User: My target is a secreted protein-like protein from Hirschia, possibly just one domain of it, and my binder is an antibody Fv.

Target: MRYSFKAIQRSLVFSTLAAASIFITANAQQLSADQSLTIKRDLAGVLGEVHYIRTLCNGSKDQYWRNFMSDFLKHEAISQQRKSLFTAAFNRGYKFQSQRLSRCDSKVAILEVTLASKGRRMAESIAAQYMN

Starting Fv: VH: DVQLQESGPSLVKPSQTLSLTCSVTGDSVSFDFWSWIRKFPGNRLEYMGYVDLEGVTDYNPSLKSRISITRDTSKNQYYLDLNSVTTEDTATYYCANGWPEYWGQGTLVTVSA VL: DIVLTQSPATLSVTPGNSVSLSCRASQSVGSNLHWYQQKSHESPRLLIKAASTLESGIPSRFSGSGSGTDFTLSINSVETEDFGMYFCQQDSSFPETFGGGTKLEIK

Modelled complex:
């Protein structure tokens, strides 16, 4: 298990946890509008990063994180200005990793897990706002 | 371009902690994987572990929780701590980027009473 | 851990002749197999990445082939500067592992 993180990349566990975290009530911290916007933009950036890594490791047909980003935009980009902001963050995150990672290996696979966990925490913060 | 240099003691007594520093120039320690690799007498290489771009580590299980890799982004350095050393830890220690593409010149560490 | 077995352990060659070095993995590593040269008193030097991609600055007499479990490093027309140790390394599965090395020495 510890050294089979490539098998975990196919795992439904991270996908399921990310989706479930968006809808679960937490003991909410109240976020300011500026803090909320920053977390949403940062989440879009992380989605770009993991999308690059996913396509690097699994091929360009793996659109899992891009599809997550599409759903995110539908719920959170209520204006063209917000849509542009989040899309730019996604593209910057994708480009950042594409300039550094040229091939998939075990460390790159583990990095996707790490970044997905970071994104899950951001999504939980965003979801808490809708419960209050 | 990217340069790595190891520093630290060349002699460590058994049961002590071996502590090494890798100084990095030409890239930021925030922007790559940074590894420690050692070469034993007899030319056997062992990948010890790494720290990733988010500061998260993974270690060779052979080191049984004796190992710690940390970084200081303000100094552009990363570190190896290996606890409870024995004479079997005598090796040349290299820092390297995570691929590895660039290697330090290596530092011989002898563990001896 | 994935074990990499290099053969032969020592290879004696007259400069100008060509050689092939073998690396066999205990399970498939795909193309995640890399080759390093280490001369006396130097750090390892990356030669070939991803089984067959020549690293920038490495002479074209070096080439790599193979995938899965069987890999070969070839040196056409060995030069005196090529003598030393050659290691293969896999990064398909953590922990990354190295082969035991092949010593290339003058005949």
């Amino acid at each position: 298990m510890r050294y089979s993180f490539k098998a975990i990349q196919r795992s439904l566990v991270f996908s399921t946890l990310a989706a479930a975290s968006i809808f679960i009530t937490a003991n909410a911290q109240q976020l300011s509008a500026d803090q909320s916007l920053t977390i949403k933009r940062d989440l879009a950036g992380v989605l770009g990063e993991v999308h690059y890594i996913r396509t690097l490791c699994n091929g360009s047909k793996d659109q899992y994180w891009r599809n997550f980003m599409s759903d995110f935009l539908k719920h959170e980009a209520i204006s063209q200005q917000r849509k542009s902001l989040f899309t730019a963050a996604f593209n910057r995150g994708y480009k950042f990793q594409s300039q550094r990672l040229s091939r998939c290996d075990s460390k790159v696979a583990i990095l996707e897990v790490t970044l997905a966990s970071k994104g899950r925490r951001m999504a939980e913060s965003i979801a808490a706002q809708y419960m209050n | 371009d990217v340069q790595l240099q190891e520093s630290g003691p060349s002699l460590v007594k058994p049961s002590q902690t071996l502590s090494l520093t890798c100084s990095v120039t030409g890239d930021s320690v925030s922007f790559d994987f940074w590894s420690w690799i050692r070469k034993f007498p007899g030319n056997r290489l062992e990948y010890m572990g790494y720290v990733d771009l988010e500061g998260v580590t993974d270690y060779n299980p052979s080191l049984k929780s004796r190992i710690s890799i940390t970084r200081d982004t303000s100094k552009n350095q990363y570190y190896l701590d290996l606890n409870s050393v024995t004479t079997e830890d005598t090796a040349t220690y290299y820092c390297a980027n995570g691929w590895p593409e660039y290697w330090g010149q290596g530092t011989l560490v002898t563990v001896s009473a | 851990d994935i074990v990499l077995t290099q053969s032969p352990a020592t290879l004696s060659v007259t400069p100008g002749n060509s050689v092939s070095l073998s690396c066999r993995a205990s399970q498939s590593v795909g193309s995640n197999l890399h080759w390093y040269q280490q001369k006396s008193h130097e750090s390892p030097r990356l030669l070939i990445k991803a089984a067959s991609t020549l690293e920038s600055g490495i002479p074209s007499r070096f080439s790599g082939s193979g995938s899965g479990t069987d890999f070969t490093l070839s040196i056409n027309s060995v030069e005196t500067e090529d003598f030393g140790m050659y290691f293969c390394q896999q990064d398909s599965s953590f922990p990354e592992t190295f082969g035991g090395g092949t010593k290339l020495e003058i005949k």

Where is the site?

Advisor: Numbering sequentially along each chain, it centres on a target loop, Leu101 to Asp105, and its flanking helices. Charged Arg100, Arg103, Lys107 and Lys118 lie among hydrophobic Phe96, Val108 and Leu111. All structures and outcomes here come from computation, not experiment.

User: Classify the effect of VH G98L, in CDR-H3: enhancing, neutral or detrimental?

Advisor: Strongly detrimental, by prediction. Gly98 makes a backbone hydrogen bond to target Lys107, whereas the leucine version has no reliable placement. The added bulk may not fit these surroundings.

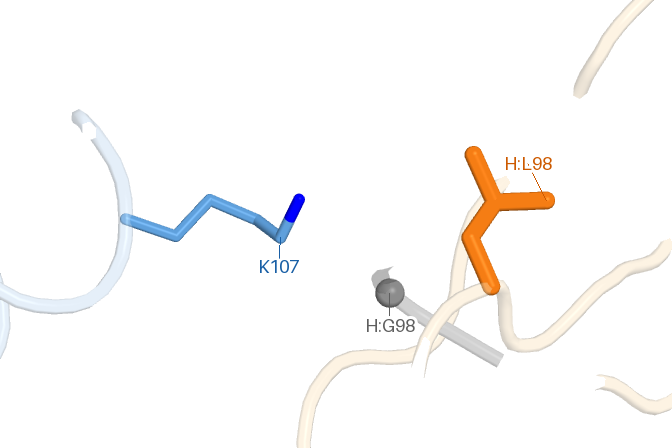
VH G98L beside Lys107, with the old side chain gray, the new one orange and target residues blue. Here and below, any dashes link polar atoms that lie close in one sampled model; the description keeps to bonds found in a majority of the models.

User: With VH D32R, in CDR-H1, is the binder stronger or weaker?

Advisor: Predicted weaker. Asp32 only grazes target Arg100, and arginine puts a like charge beside it. VH Phe31 also loses its backbone hydrogen bond to Arg100, and VL His34 its packing against target Arg103. The starting design remains the current lead.

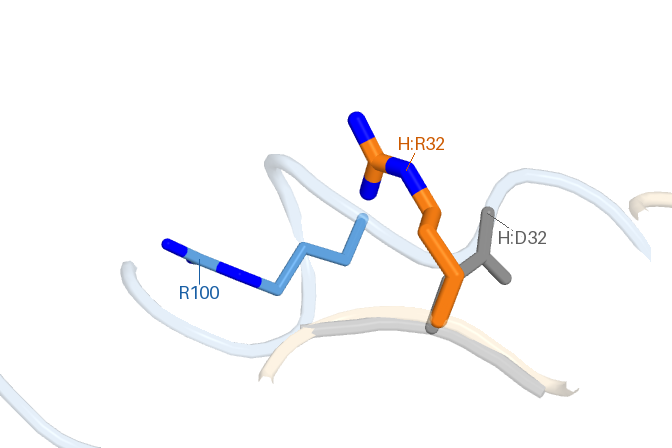
VH D32R beside target Arg100.

User: Is a candidate with VH D58A, VL S93A and VL E96Q worth synthesizing for tighter binding?

Advisor: No, it is predicted to bind far worse, with no dependable pose. Asp58 and Ser93 merely brush target Ile110 and Ser106, but Glu96 forms a salt bridge with Lys107. Removing that charge is a plausible cause, though it is not isolated.

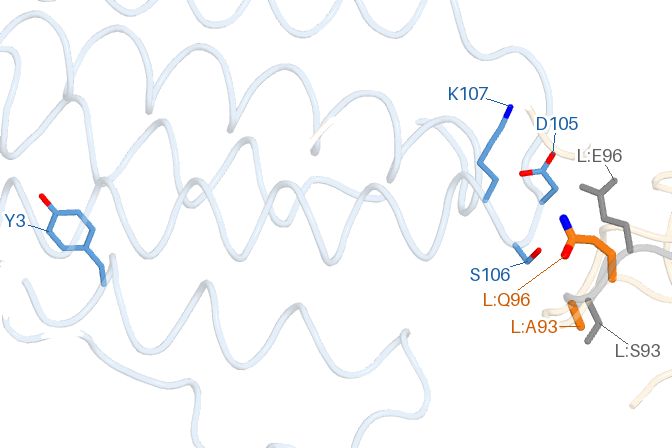
VL E96Q and S93A near target Tyr3, Asp105, Ser106 and Lys107.

User: Do VH G98L, VH W99Y and VL F94L together affect binding?

Advisor: They seem to: predicted binding improves, making this the current lead. In CDR-H3, Trp99 packs against target Leu101, Arg103 and Val108. Tyr99 keeps Arg103, adds Asp105 and hydrogen-bonds to the backbone of Ser102 and Arg103, a polar edge suited to its hydroxyl. Leu98 gives up the Lys107 hydrogen bond for light contacts around it.

In CDR-L3, Leu94 rests against target Ser106, which Phe94 only skims, and VL Ser92 gains a backbone hydrogen bond there. Since G98L fares badly alone, the smaller ring at 99 may make room for it, but no single swap can take the credit.

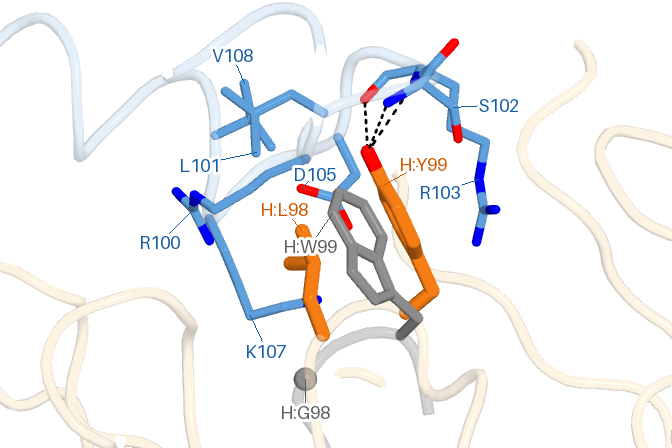
VH W99Y and G98L among target residues Arg100 to Arg103, Asp105, Lys107 and Val108.

User: Is VH L53I, in CDR-H2, likely to gain or lose affinity?

Advisor: It is predicted to gain, and becomes the current lead. Leu53 packs against target Phe96 at this stage, while Ile53 just grazes Gln97 and Leu111. Those contacts do not explain the gain.

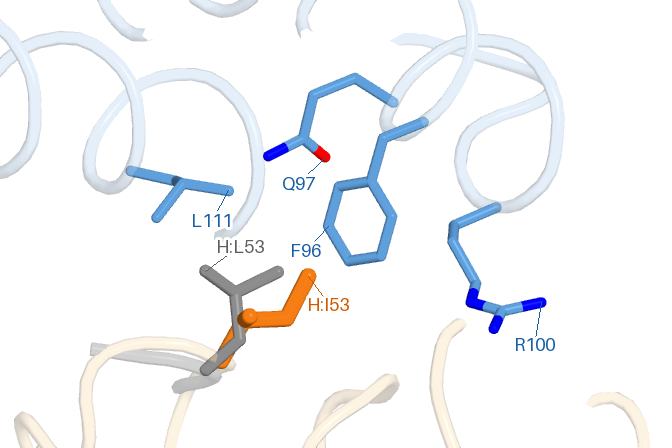
VH L53I near target Phe96, Gln97, Arg100 and Leu111.

User: Does VH D58S leave binding better or worse than the current lead?

Advisor: Neither; predicted binding is about equal, so the swap is not kept. Neither side chain touches the target consistently, although VH Glu54 now sits near the like-charged target Glu49.

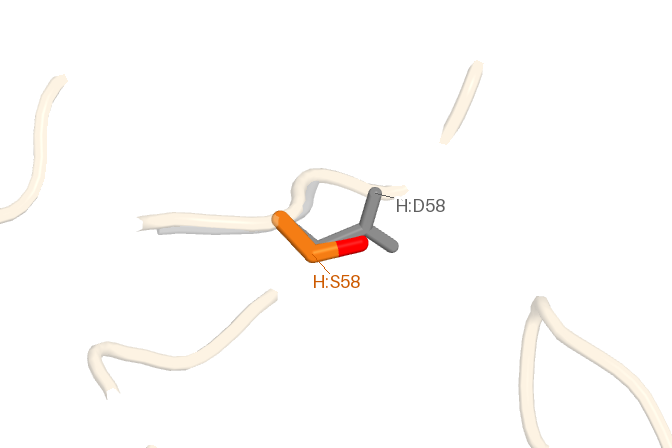
VH D58S, with no target residue close enough to draw.

User: How would you classify VH I53L, VH E54Q and VL L94Y together?

Advisor: As strongly detrimental in the prediction, which finds no convincing pose. The swaps undo the helpful isoleucine, remove the charge Glu54 uses to pair with target Lys118, and put a large ring where Leu94 meets Ser106. Any of these could contribute.

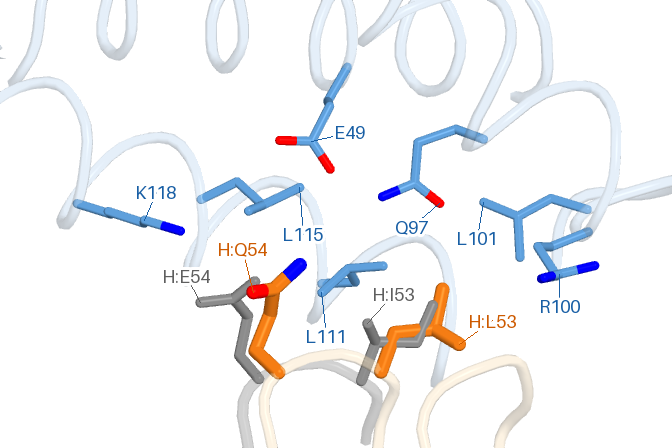
VH E54Q and I53L laid onto the earlier pose, near target Glu49, Leu111, Leu115 and Lys118.

User: Would VL S93T give a stronger or weaker binder?

Advisor: Neither; it is predicted to be comparable, and the current lead stays. Both side chains skim target Ser106, and threonine also brushes Met1. This CDR-L3 position seems peripheral enough to accept an extra methyl group.

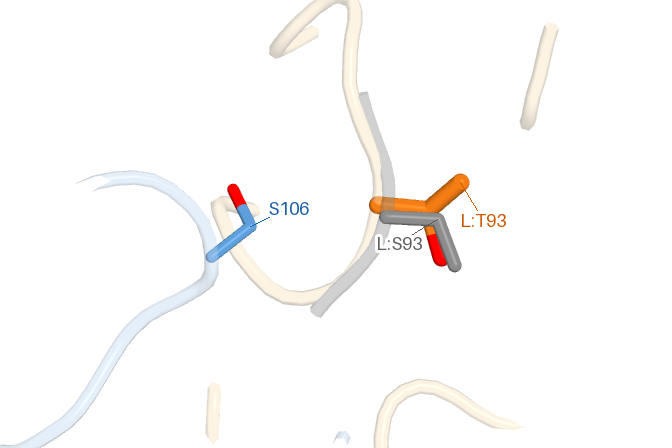
VL S93T beside target Ser106.

User: Is VH I53H worth making for tighter binding?

Advisor: No, predicted binding is far worse. Ile53 lies lightly against target Gln97 and Leu111, while the histidine version cannot be placed with confidence. A polar ring may suit this partly hydrophobic spot less well than an aliphatic chain.

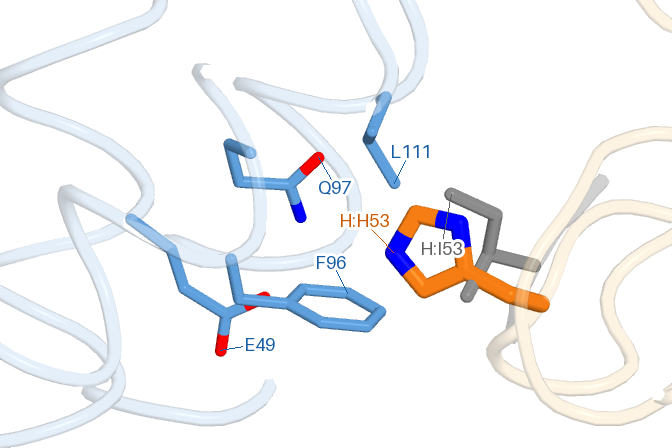
VH I53H near target Glu49, Phe96, Gln97 and Leu111.

User: Do VH F31R, D52L and Y99W change binding?

Advisor: They seem to: predicted binding weakens sharply, leaving no trustworthy pose. Phe31 lies against target Phe96 and Arg100, where arginine would bring a like charge. Asp52 only grazes Leu111 and Thr114. Tryptophan at 99 drops the tyrosine hydroxyl and restores the pairing with Leu98 seen in the first candidate.

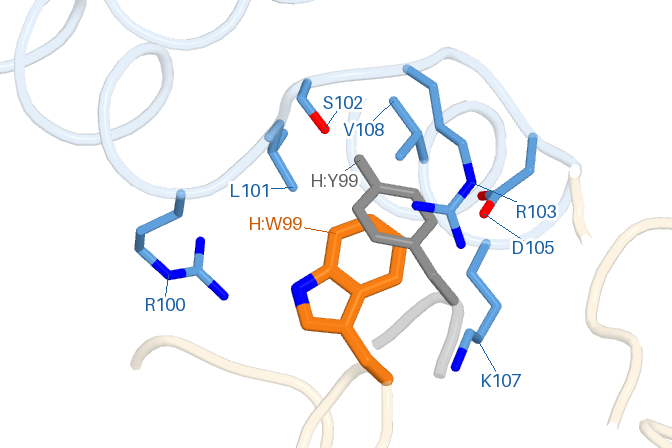
VH Y99W near target Arg100 to Arg103, Asp105, Lys107 and Val108.

User: Would VH F33I, D52G and Y99W gain or lose affinity?

Advisor: They are predicted to lose a great deal, with the pose unresolved. Phe33 covers target Lys107 and Leu111, which isoleucine may not span, and glycine could loosen CDR-H2. Trp99 again accompanies Leu98, though the causes cannot be separated.

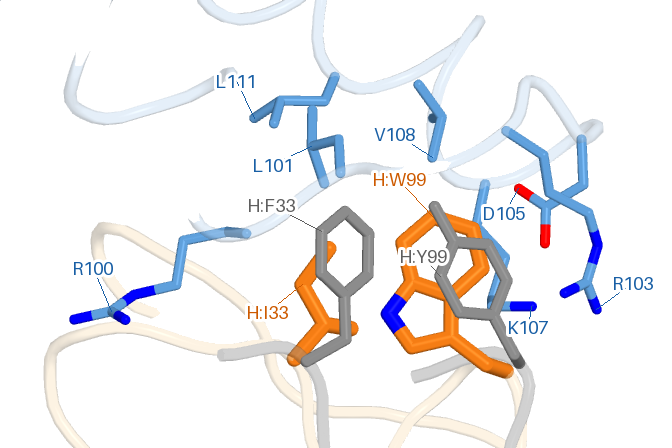
VH Y99W and F33I laid onto the earlier pose, near target Arg103, Lys107, Val108 and Leu111.

User: Are VH F31E, VH F33W and VL N32L better or worse than the current lead?

Advisor: Far worse, as modelled. Yet Glu31 keeps the Phe96 contact and forms a salt bridge with target Arg100, Trp33 still covers Lys107 and Leu111, and VL Leu32 packs against Asp105, which asparagine only brushes. Covering that carboxylate with leucine might be costly, but the contacts offer no clear explanation.

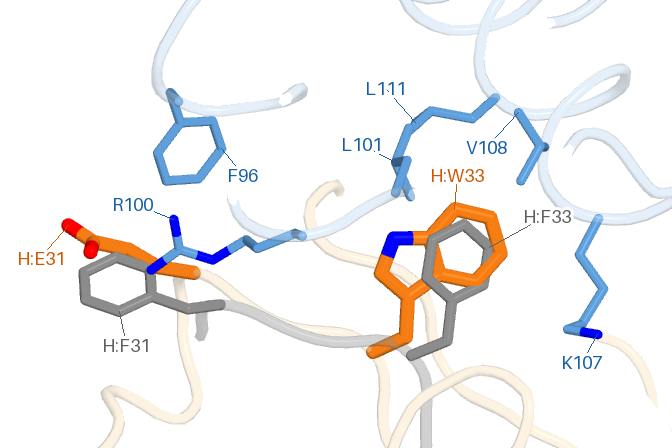
VH F33W and F31E near target Phe96, Arg100, Lys107 and Leu111.

User: Are VH F33W, I53N and V56H enhancing, neutral or detrimental?

Advisor: Predicted to be severely detrimental, with no settled pose. The ring over target Lys107 and Leu111 grows, while polar groups replace the aliphatic side chains near Leu111 and Thr114. Crowding or lost hydrophobic character could be responsible.

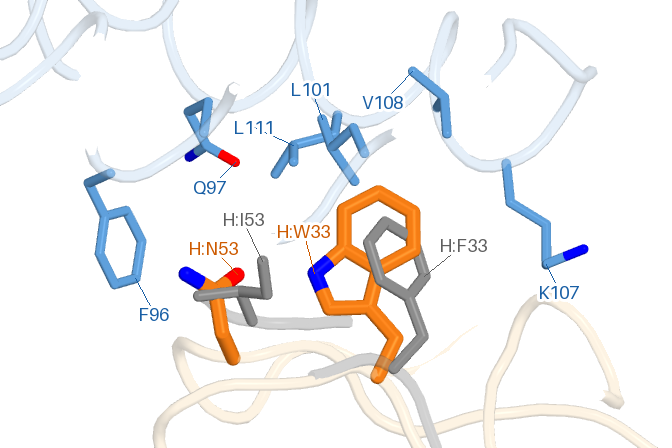
VH F33W and I53N laid onto the earlier pose, near target Phe96, Gln97, Lys107 and Leu111.

User: Does VH F31Y make a stronger or weaker binder?

Advisor: Much weaker, by prediction. Phe31 packs against target Phe96 and Arg100, and adding just a hydroxyl leaves no reliable pose. That suggests little tolerance for extra length or polarity at the ring's tip.

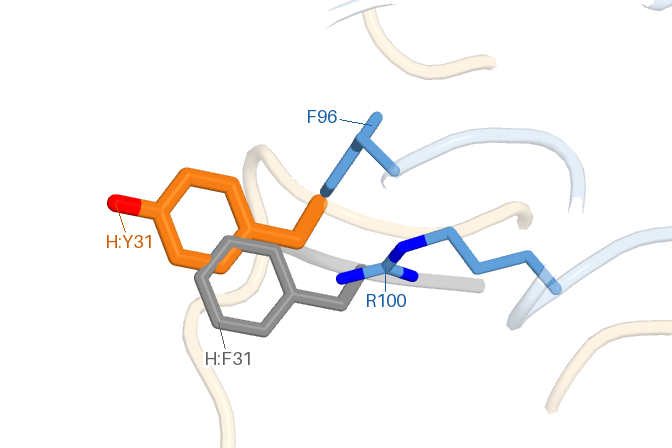
VH F31Y beside target Phe96 and Arg100.

User: Would VH F31V, VH Y99F and VL S93I be worth synthesizing?

Advisor: No, expected binding is far worse, and the placement is uncertain. Valine removes the ring facing target Phe96, Phe99 lacks the hydroxyl for bonding to the backbone of Ser102 and Arg103, and Ile93 adds bulk near Ser106. Their separate costs are unknown.

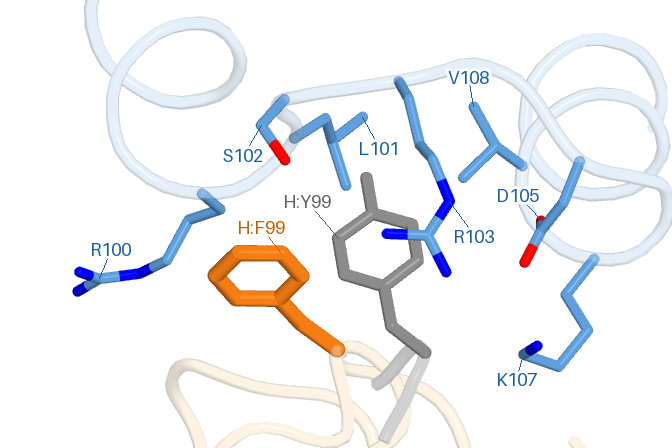
VH Y99F laid onto the earlier pose, near target Leu101, Ser102, Arg103 and Asp105.

User: Is binding affected by VH Y50Q, D52H and I53T?

Advisor: Apparently so: predicted binding falls steeply, and no credible pose emerges. Tyr50 loses the ring that lies against target Lys107, while histidine adds bulk and threonine adds polarity near Leu111. Any of these CDR-H2 changes may matter.

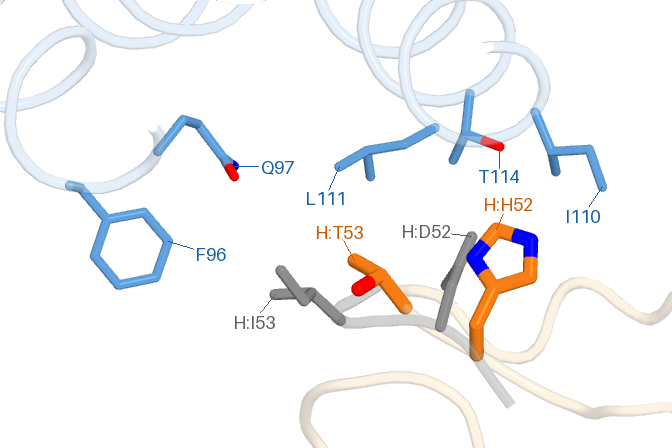
VH I53T and D52H near target Phe96, Gln97, Ile110, Leu111 and Thr114.

User: Are VH D32R, D58S and P100L likely to gain or lose affinity?

Advisor: They are predicted to gain, giving a new current lead. Asp32 has no consistent contact, whereas Arg32 packs against target Arg100 despite their like charges, as stacked arginines can. VH positions 58 and 100 make no lasting contact before or after. Elsewhere in VH, Ile53 settles against target Leu111 and the Leu98 backbone bonds to Lys107, while Asp27 loses its salt bridge to Arg100 and Phe31 its packing there.

D32R alone hurts the starting design and D58S alone looks neutral. Replacing the proline might reshape CDR-H3, but that swap is never isolated.

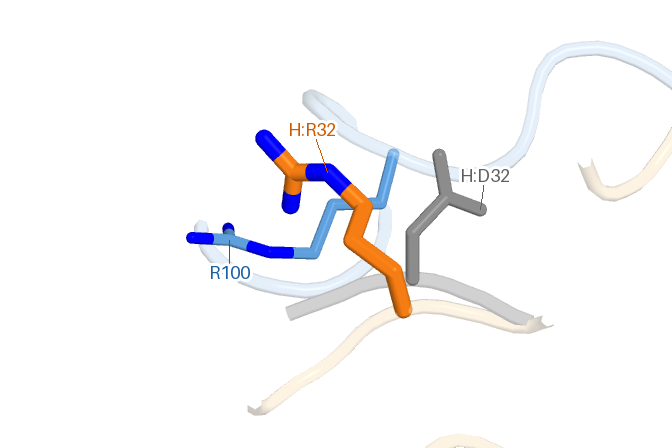
VH D32R beside target Arg100.

User: Which design is best overall?

Advisor: This one, predicted to bind far better than the start, with a confidently modelled interface. It carries VH D32R, L53I, D58S, G98L, W99Y and P100L, plus VL F94L.

Final Fv: VH: DVQLQESGPSLVKPSQTLSLTCSVTGDSVSFRFWSWIRKFPGNRLEYMGYVDIEGVTSYNPSLKSRISITRDTSKNQYYLDLNSVTTEDTATYYCANLYLEYWGQGTLVTVSA VL: DIVLTQSPATLSVTPGNSVSLSCRASQSVGSNLHWYQQKSHESPRLLIKAASTLESGIPSRFSGSGSGTDFTLSINSVETEDFGMYFCQQDSSLPETFGGGTKLEIK

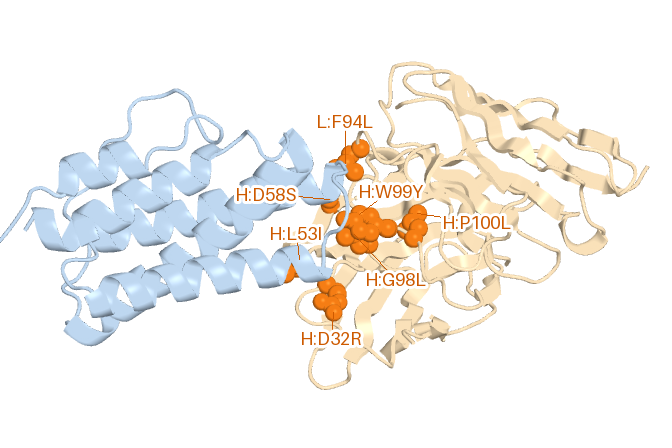
The final complex, with the target pale blue, the binder pale orange and side chains that differ from the start as orange spheres.

User: What does this target want from a binder?

Advisor: The predictions favor acidic partners for its basic residues: VL Asp91 for Arg103, VL Glu96 for Lys107 and VH Glu54 for Lys118. At the target loop, they favor VH Tyr99 bonding to the backbone, with VL His34 also holding Arg103.

Along the helices, the favored design sets rings against the target: VH Phe31 on Phe96, Phe33 on Lys107 and Leu111, and Tyr50 on Lys107. Aliphatic side chains fill in, with VH Ile53 at Leu111, VH Leu98 at Lys107 and Val108, and VL Leu94 at Ser106 and Ile110. VH Leu98 and Arg32 are favored only alongside other swaps, while VH 58 and VL 93 tolerate small changes.

The clearest things to avoid are tyrosine at VH 31, histidine at VH 53 and Leu98 beside Trp99. On evidence from combined swaps only, the predictions also discourage neutralizing VH Glu54 or VL Glu96 and replacing VH Phe33 or Tyr50.